Engineer: The target is a bacterial NADH:ubiquinone oxidoreductase intermediate-associated protein 30 domain-containing protein.

Target sequence: MLTVIDALEAPHPLAGNGAVWRVVTDGVMGGISRAVLARETVAGRPALRLRGEVRLENDGGFVQMALDLAPDGGPVDAAGFAGLELDVLGNGEGYGLHLRTTDIARPWQSYRQGFAAPPAWTTVRLPFAGFVPHRTDVPLDTRRLRRVGLVAIGRAFAADLSLGRLAFYGPA

Starting minibinder: MTREELLEMFKRIRDGFIEQIKRNQNAIFEKDGLYLLLEGDLLGEDPFEGGTVDVYINEELIATYDIEDFIALVQRIVEELE

Predicted complex (target, then binder):
């Protein structure tokens, strides 16, 4: 069972679920990290492409493309699925998928799982069971998903990550 | 933190947030218990209208400002420190 969240058919910044893609950085102190998010054809395929520079100055350094899983910001019940599936093309670097739920109210809290993005279109599956809490003791409740982020973080590097499709996969 | 260090920090906040607003991008600043979250209005025509900055001190939300009010506040702080 597969439920598509975004197949990149709507004009940027709109996603197929009616929500909007956003860029987030934490390099505001001195403007160190920079990011661009754009719809592009990448290796023959329509994509949403995140490019940027991750810098670590001032205890920061990430660039992210983020999407609410519903346009009203309400929870999405994904308990019938096993996880998230991504079609990605990157620059050979590792990236993270960050989830948020309506149970975690603070913007620094999330559930995180890493993935590699090779320089060829690759389908990656991220099971819900593999997400690790960050700055929260609240368990991940897959009935209450709110937001997803694709994140370049943790070291200084050039981020270049293209997304061709985002979906829930299953059953659980 | 010295007065000079505070002045430099608030100048960086002002200039960095203005840059992110012009680029229509969200932003986070976090240092010494201060956490600022800029969320823009991506579908609006004026990036300086319709967005907010949330201010957290020691993990507690203390205020939410409209973009223009936040920039004016930071500019006043910079002027008082100069």
């Amino acid at each position: 069972m597969l439920t598509v969240i975004d197949a990149l058919e709507a004009p940027h910044p709109l996603a197929g679920n009616g929500a909007v893609w956003r860029v987030v950085t934490d390099g505001v102190m001195g403007g160190i990290s920079r990011a661009v998010l754009a719809r592009e054809t990448v290796a023959g395929r329509p994509a949403l492409r995140l490019r940027g520079e991750v810098r670590l100055e001032n205890d920061g350094g990430f660039v992210q493309m983020a999407l609410d899983l519903a346009p009203d910001g309400g929870p999405v019940d994904a308990a019938g699925f096993a996880g998230l599936e991504l079609d990605v093309l990157g620059n050979g670097e590792g990236y993270g998928l960050h989830l948020r739920t309506t149970d975690i109210a603070r913007p620094w809290q999330s559930y995180r799982q890493g993935f590699a993005a090779p320089p060829a279109w690759t389908t990656v599956r991220l099971p819900f069971a593999g997400f690790v809490p960050h700055r929260t003791d609240v368990p991940l409740d897959t009935r209450r998903l709110r937001r997803v982020g694709l994140v370049a973080i943790g070291r200084a590097f050039a981020a270049d990550l293209s997304l061709g499709r985002l979906a829930f996969y299953g059953p659980a | 933190m010295t007065r000079e260090e505070l002045l430099e920090m608030f100048k960086r906040i002002r200039d960095g947030f203005i840059e992110q607003i012009k680029r229509n991008q969200n932003a986070i600043f976090e240092k010494d218990g201060l956490y600022l979250l800029l969320e823009g209005d991506l579908l609006g025509e004026d990036p300086f209208e319709g967005g907010t900055v949330d201010v957290y001190i020691n993990e507690e939300l203390i205020a939410t400002y409209d973009i223009e009010d936040f920039i004016a506040l930071v500019q006043r702080i910079v002027e008082e420190l100069e």

Analyst: All structures and outcomes here are computed predictions, unchecked by experiment.

Engineer: The first round is I28L, E30I and K31E. On the binder's first strand, I28 pairs backbones with target T25 and contacts V24, D26 and F62; E30 salt-bridges target R135; K31 touches target M29. Does binding go down?

Analyst: Yes, predicted binding drops sharply, with no reliable pose to reveal why. The starting design stays the reference, our best so far, until a variant beats it.

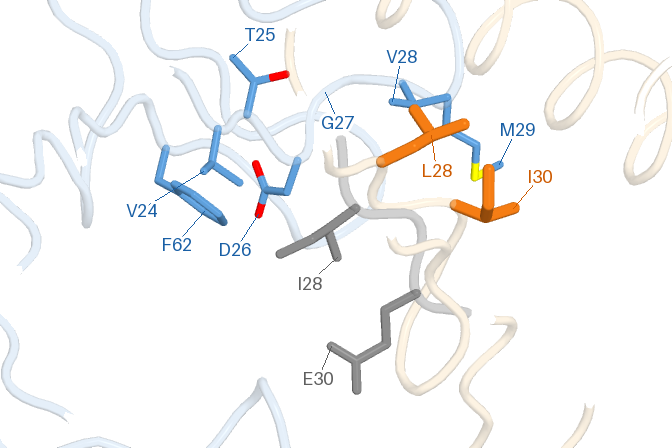
I28L and E30I overlaid on the earlier pose near target V24, T25 and F62, with old side chains gray, new ones orange and target residues blue. Here and below, any dashes link polar atoms that lie close in one sampled model; a bond that most other predictions lack is treated as absent in the text.

Engineer: Will R12E with E30A strengthen engagement? Helix residue R12 lies against target M29 and G30, and E30 bridges to R135.

Analyst: No, modelled binding weakens. E12 keeps only M29 and the bridge disappears; either loss could matter.

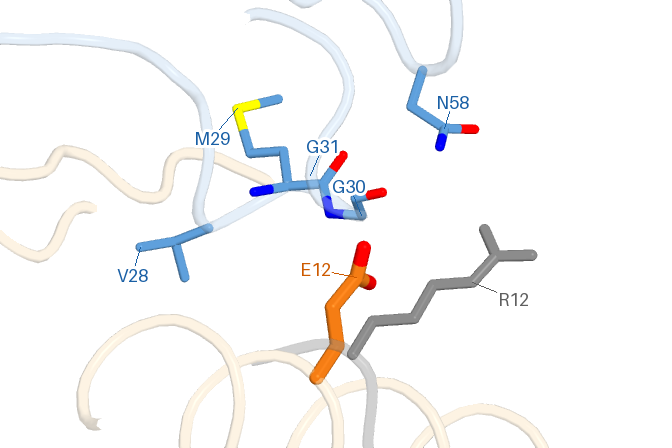
R12E near target M29 and G30.

Engineer: Any penalty from L42F and E59D, both in loops? L42 touches target R22. E59's backbone hydrogen-bonds to target R106, and the residue also contacts W108 and salt-bridges R135.

Analyst: None predicted, and no bonus. The shorter acid keeps those contacts. F42 only grazes R22, while binder F29 and L43 lose target M29 and V20.

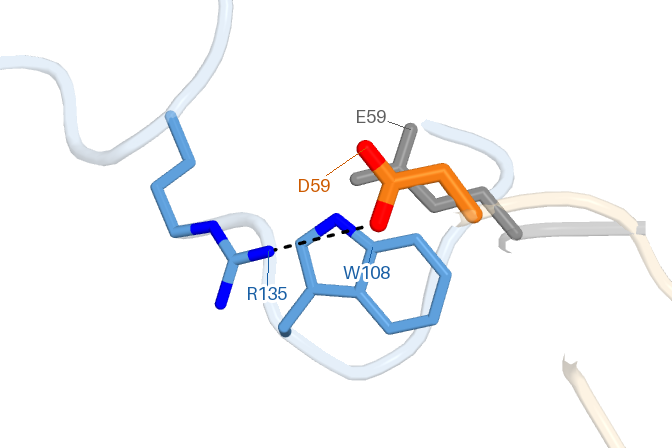
E59D beside target W108 and R135.

Engineer: Would loop mutations Q25N and L43F make a difference? Q25 touches target V23 and hydrogen-bonds to A35's backbone; L43 meets target V20.

Analyst: Yes, binding is predicted to be far weaker, without a dependable pose. Asparagine may fall short of A35, or phenylalanine may crowd the site.

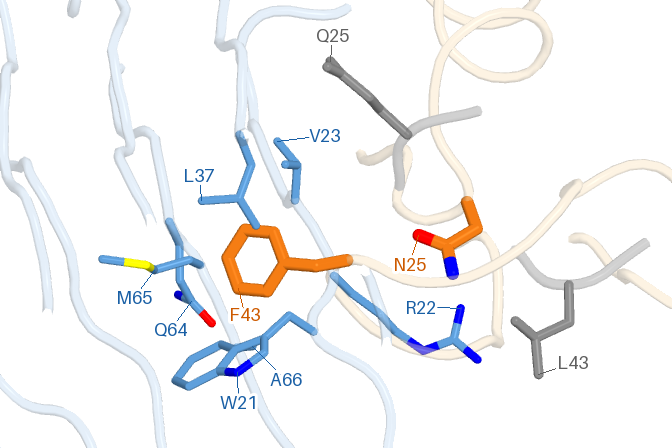
Q25N and L43F overlaid on the earlier pose near target W21, R22 and V23.

Engineer: Does binding fall with Q25L and Y35R? Q25 holds target V23 and A35, and second-strand Y35 rests on target P107 and W108.

Analyst: Yes, steeply in the prediction, and placement becomes uncertain. Leucine's side chain cannot hydrogen-bond, and arginine may suit those rings poorly.

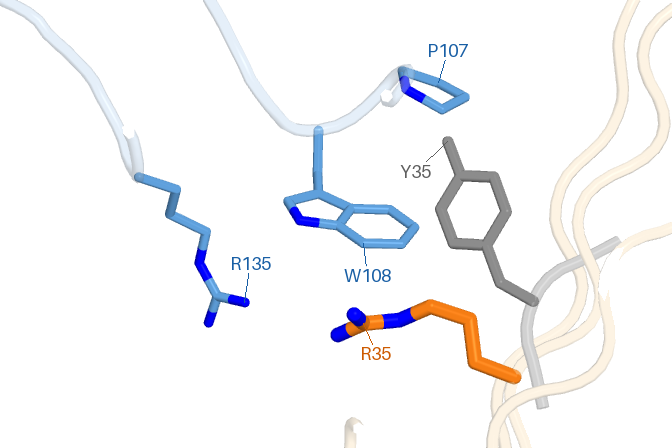
Y35R near target P107, W108 and R135.

Engineer: Will E30S and L42V, replacing contacts with target R135 and R22 respectively, tighten binding?

Analyst: No, computed binding is similar. S30 loses the bridge and just brushes target M29, while V42 reaches P13, V20 and R22. The effects may cancel.

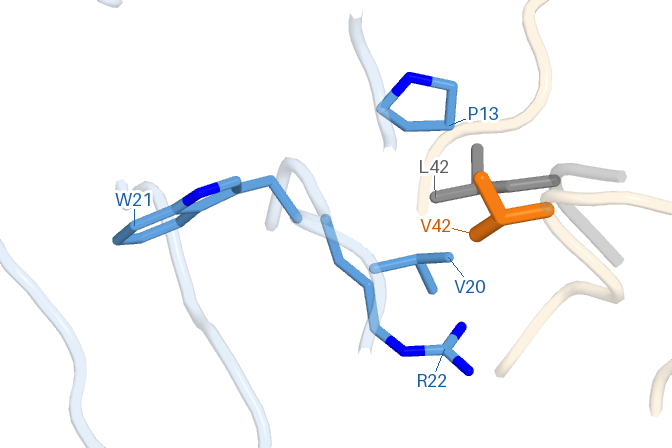
L42V among target P13, V20 and R22.

Engineer: Any cost to Q25M, A27D and L37P? Besides Q25's hold on V23 and A35, strand residues A27 and L37 touch target V28 and P107.

Analyst: A large predicted cost, with no trustworthy pose. Methionine lacks the amide, aspartate puts charge beside a valine, and proline can disrupt strands; any could be responsible.

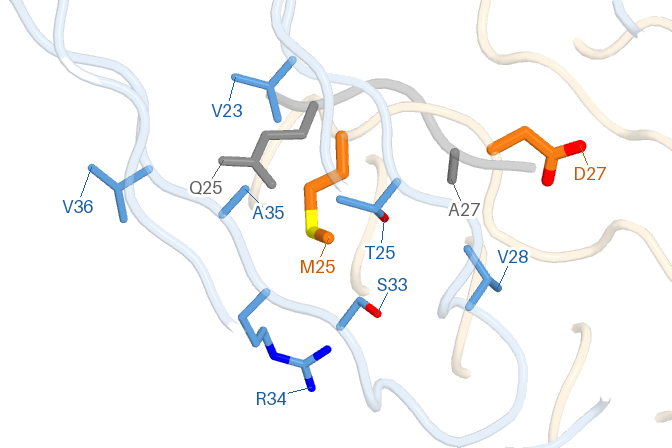
Q25M and A27D overlaid on the earlier pose near target V23, V28 and A35.

Engineer: Would N26S with L42V bind differently? First-strand N26 pairs backbones with target V23 and touches V24; L42 touches R22.

Analyst: Yes, more strongly in the prediction, making this the reference. S26 keeps those contacts and adds hydrogen bonds to R22 and T25's backbone, while V42 again reaches P13 and V20. Small serine may let the strands pair more fully, though valine could also contribute.

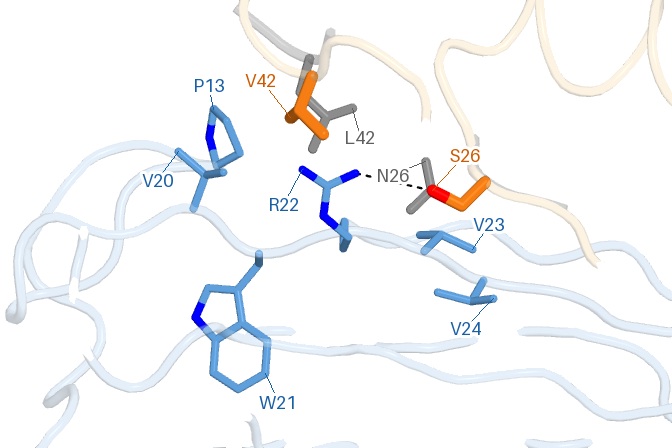
N26S and L42V beside target P13, V20, R22, V23 and V24.

Engineer: Do helix mutations R12I, Q20G and R23H lower binding? R12 now hydrogen-bonds to target N58, Q20 to T25, and R23 sits near the like-charged target R34.

Analyst: Yes, predicted binding falls greatly. I12 skims target V28 and M29, and G20 and H23 make no lasting contact. Binder F17 loses target V28, and G40 loses R22. Glycine may also loosen the helix.

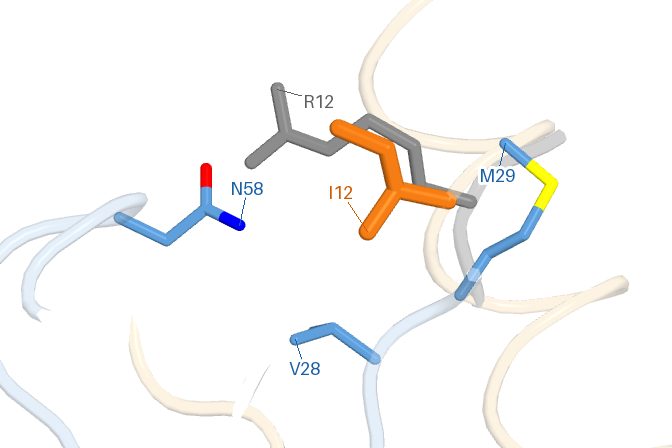
R12I near target V28, M29 and N58.

Engineer: Will R12Y, E19R and E30R strengthen it? R12 bonds to target N58, while helix residue E19 and strand residue E30 salt-bridge target R34 and R135.

Analyst: No, modelled binding is weaker. Y12 meets target M29, R19 meets G30, and R30 bonds to D26 and D59's backbone, but binder Q20 loses T25. Reversing charges that faced arginines probably outweighs the new contacts.

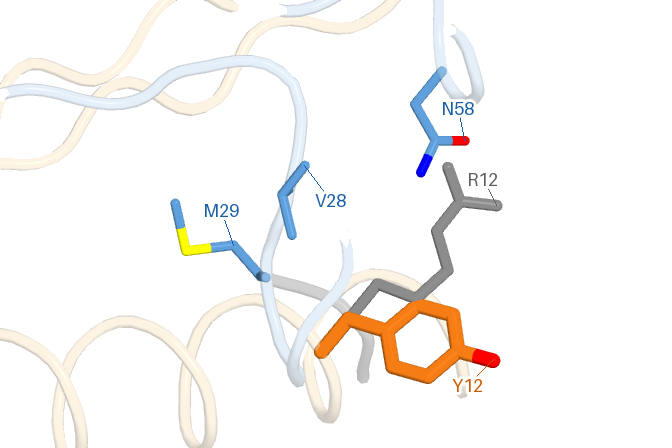
R12Y near target V28, M29 and N58.

Engineer: Any penalty from F17I, R23Y and E39I? Helix residue F17 contacts target V28, R23 neighbours R34, and second-strand E39 salt-bridges R22.

Analyst: A heavy one is predicted. I17 retains target V28, Y23 finds no stable partner, and I39 hardly reaches R22. Binder A27 and L38 gain packing on target V28, while Q20 trades T25 for G27. Added packing apparently cannot replace the polar bonds.

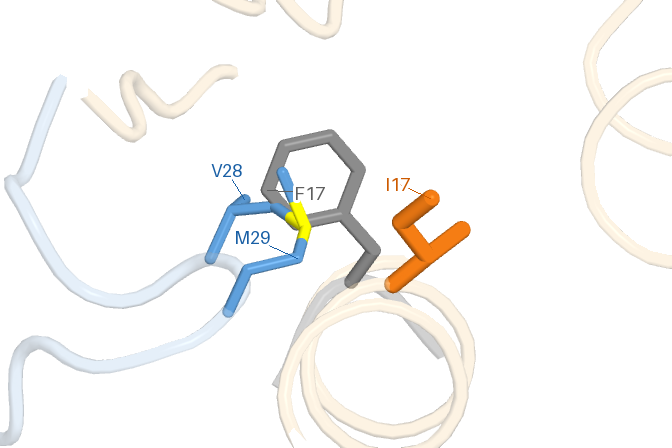
F17I beside target V28 and M29.

Engineer: Would A27P, I28P and L37D change things? A27 grazes target T25 and V28, I28 pairs with T25 and contacts V24 and F62, and L37 touches P107.

Analyst: Yes, expected binding is far weaker, with no credible pose. Proline lacks a backbone NH, so strand pairing probably suffers.

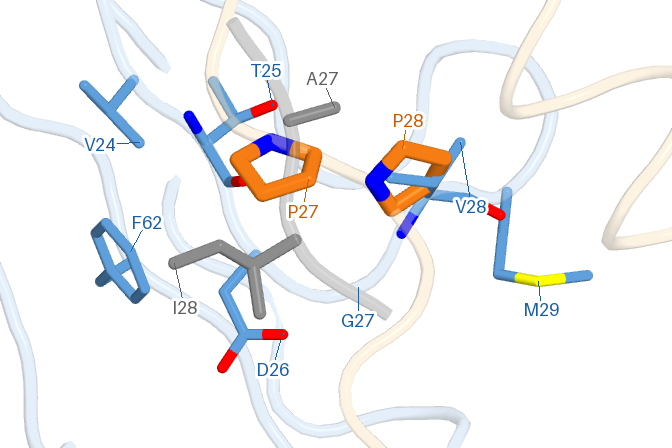
A27P and I28P overlaid on the earlier pose near target V24, T25 and F62.

Engineer: Does binding drop with Q20R and R23L? Q20 hydrogen-bonds to target T25, and R23 is near R34.

Analyst: No, the prediction stays level. R20 keeps T25 and bonds to S33's backbone, while L23 makes no steady contact. R20 now neighbours R34, so the repulsion may simply have moved.

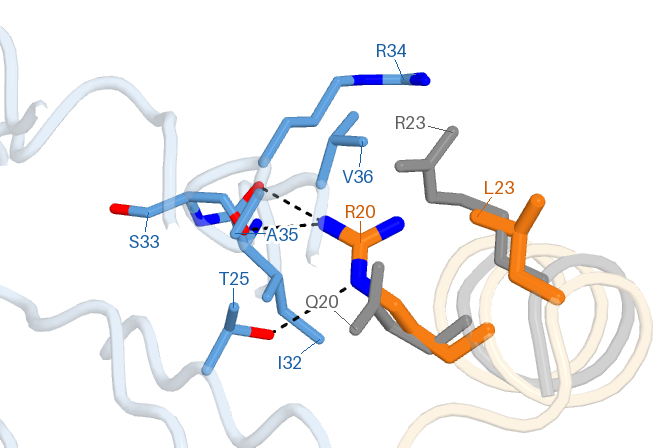
Q20R and R23L near target T25, S33 and R34.

Engineer: Will I28V and F29L improve engagement? I28 pairs with target T25 and contacts V24 and F62; neighbouring F29 has no steady partner.

Analyst: Yes, predicted binding improves, giving a new reference. Binder V28 keeps T25 and F62, trading V24 for D26, and binder L29 and M9 both pack against target M29. Smaller hydrophobic residues may fit better, with valine keeping the branching that strands favor.

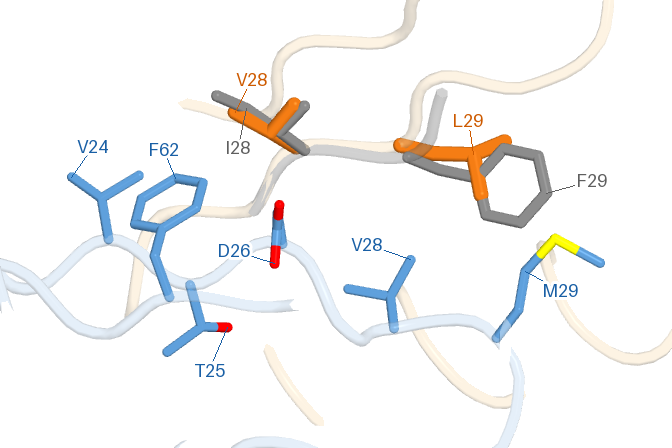
I28V and F29L beside target T25, D26, M29 and F62.

Engineer: Any penalty from I21T, N24R and G40S? Helix residue I21 and loop residue N24 have no steady target contact; loop residue G40's backbone bonds to target R22.

Analyst: None; a gain is predicted, and this becomes the reference. S40 keeps that bond and the others still lack partners, so the contacts leave the gain unexplained.

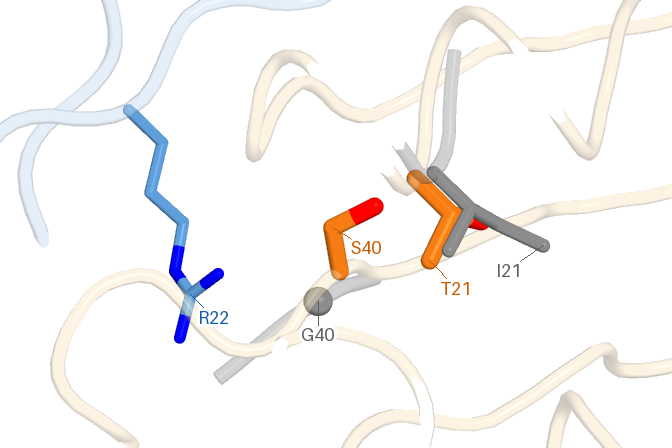
I21T and G40S with target R22.

Engineer: Would Q20V, L43I and E59T alter binding? Q20 contacts target T25 and I32, L43 contacts P13 and V20, and E59 holds R106, W108 and R135.

Analyst: Hardly, by prediction. V20 on the binder loses its contacts, I43 keeps its own, and T59 loses only the R135 bridge. That bridge and Q20's bond seem dispensable here.

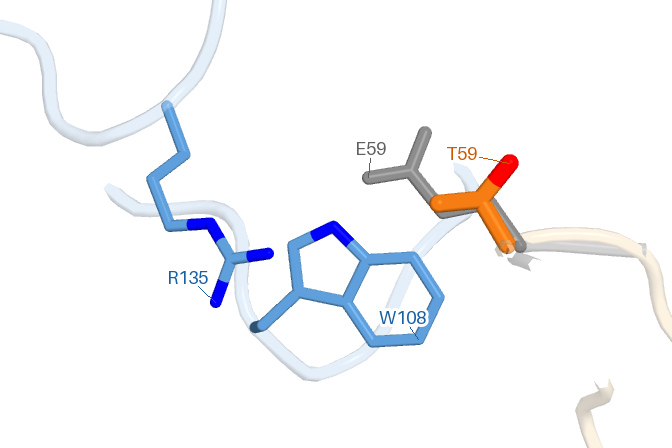
E59T near target W108 and R135.

Engineer: Does binding decline with R12L, R23I and E59V? R12 now touches target M29 and bonds to its backbone, R23 bonds to A35's backbone, and E59 holds R106, W108 and R135.

Analyst: Yes, sharply in the prediction, leaving no reliable pose. Earlier rounds tolerated changes at 23 and 59, which casts suspicion on R12L or the combination.

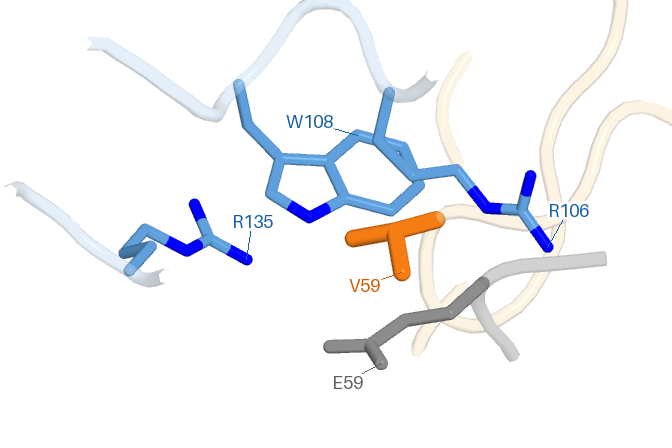
E59V overlaid on the earlier pose near target R106, W108 and R135.

Engineer: Which design is best overall?

Analyst: The one carrying I21T, N24R, N26S, I28V, F29L, G40S and L42V. It has a confidently modelled interface and is predicted to bind far better than the start.

Final sequence: MTREELLEMFKRIRDGFIEQTKRRQSAVLEKDGLYLLLESDVLGEDPFEGGTVDVYINEELIATYDIEDFIALVQRIVEELE

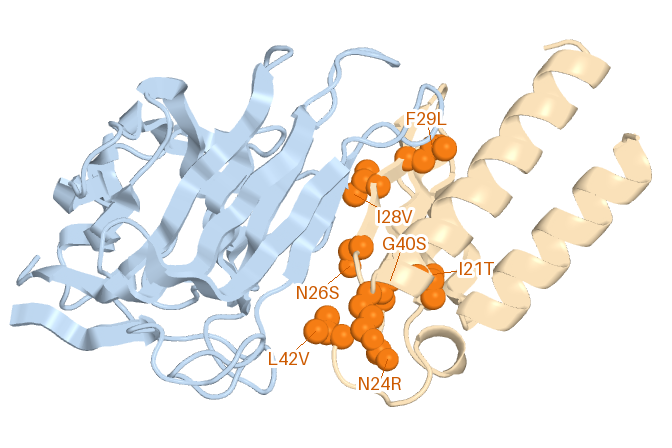
The final complex, with the target pale blue, the binder pale orange and side chains changed from the start as orange spheres.

Engineer: What does this target want from a binder?

Analyst: The predictions favor a strand paired with target V23 and T25, with small serine at binder position 26 and valine at 28. They favor hydrophobic cover: binder M9, F17 and L29 over target V28 and M29; V42 and L43 around P13 and V20; and Y35, L37 and Y56 over P107 and W108.

Keep binder Q25 and R12 for hydrogen bonding, since every round replacing either fared worse, though always alongside other mutations. Acids at 30, 39 and 59 complement the target's arginines, although the bridges from 30 and 59 could each be lost in a level round. The predictions argue against strand prolines, charge reversals facing those arginines, and removing several polar contacts at once.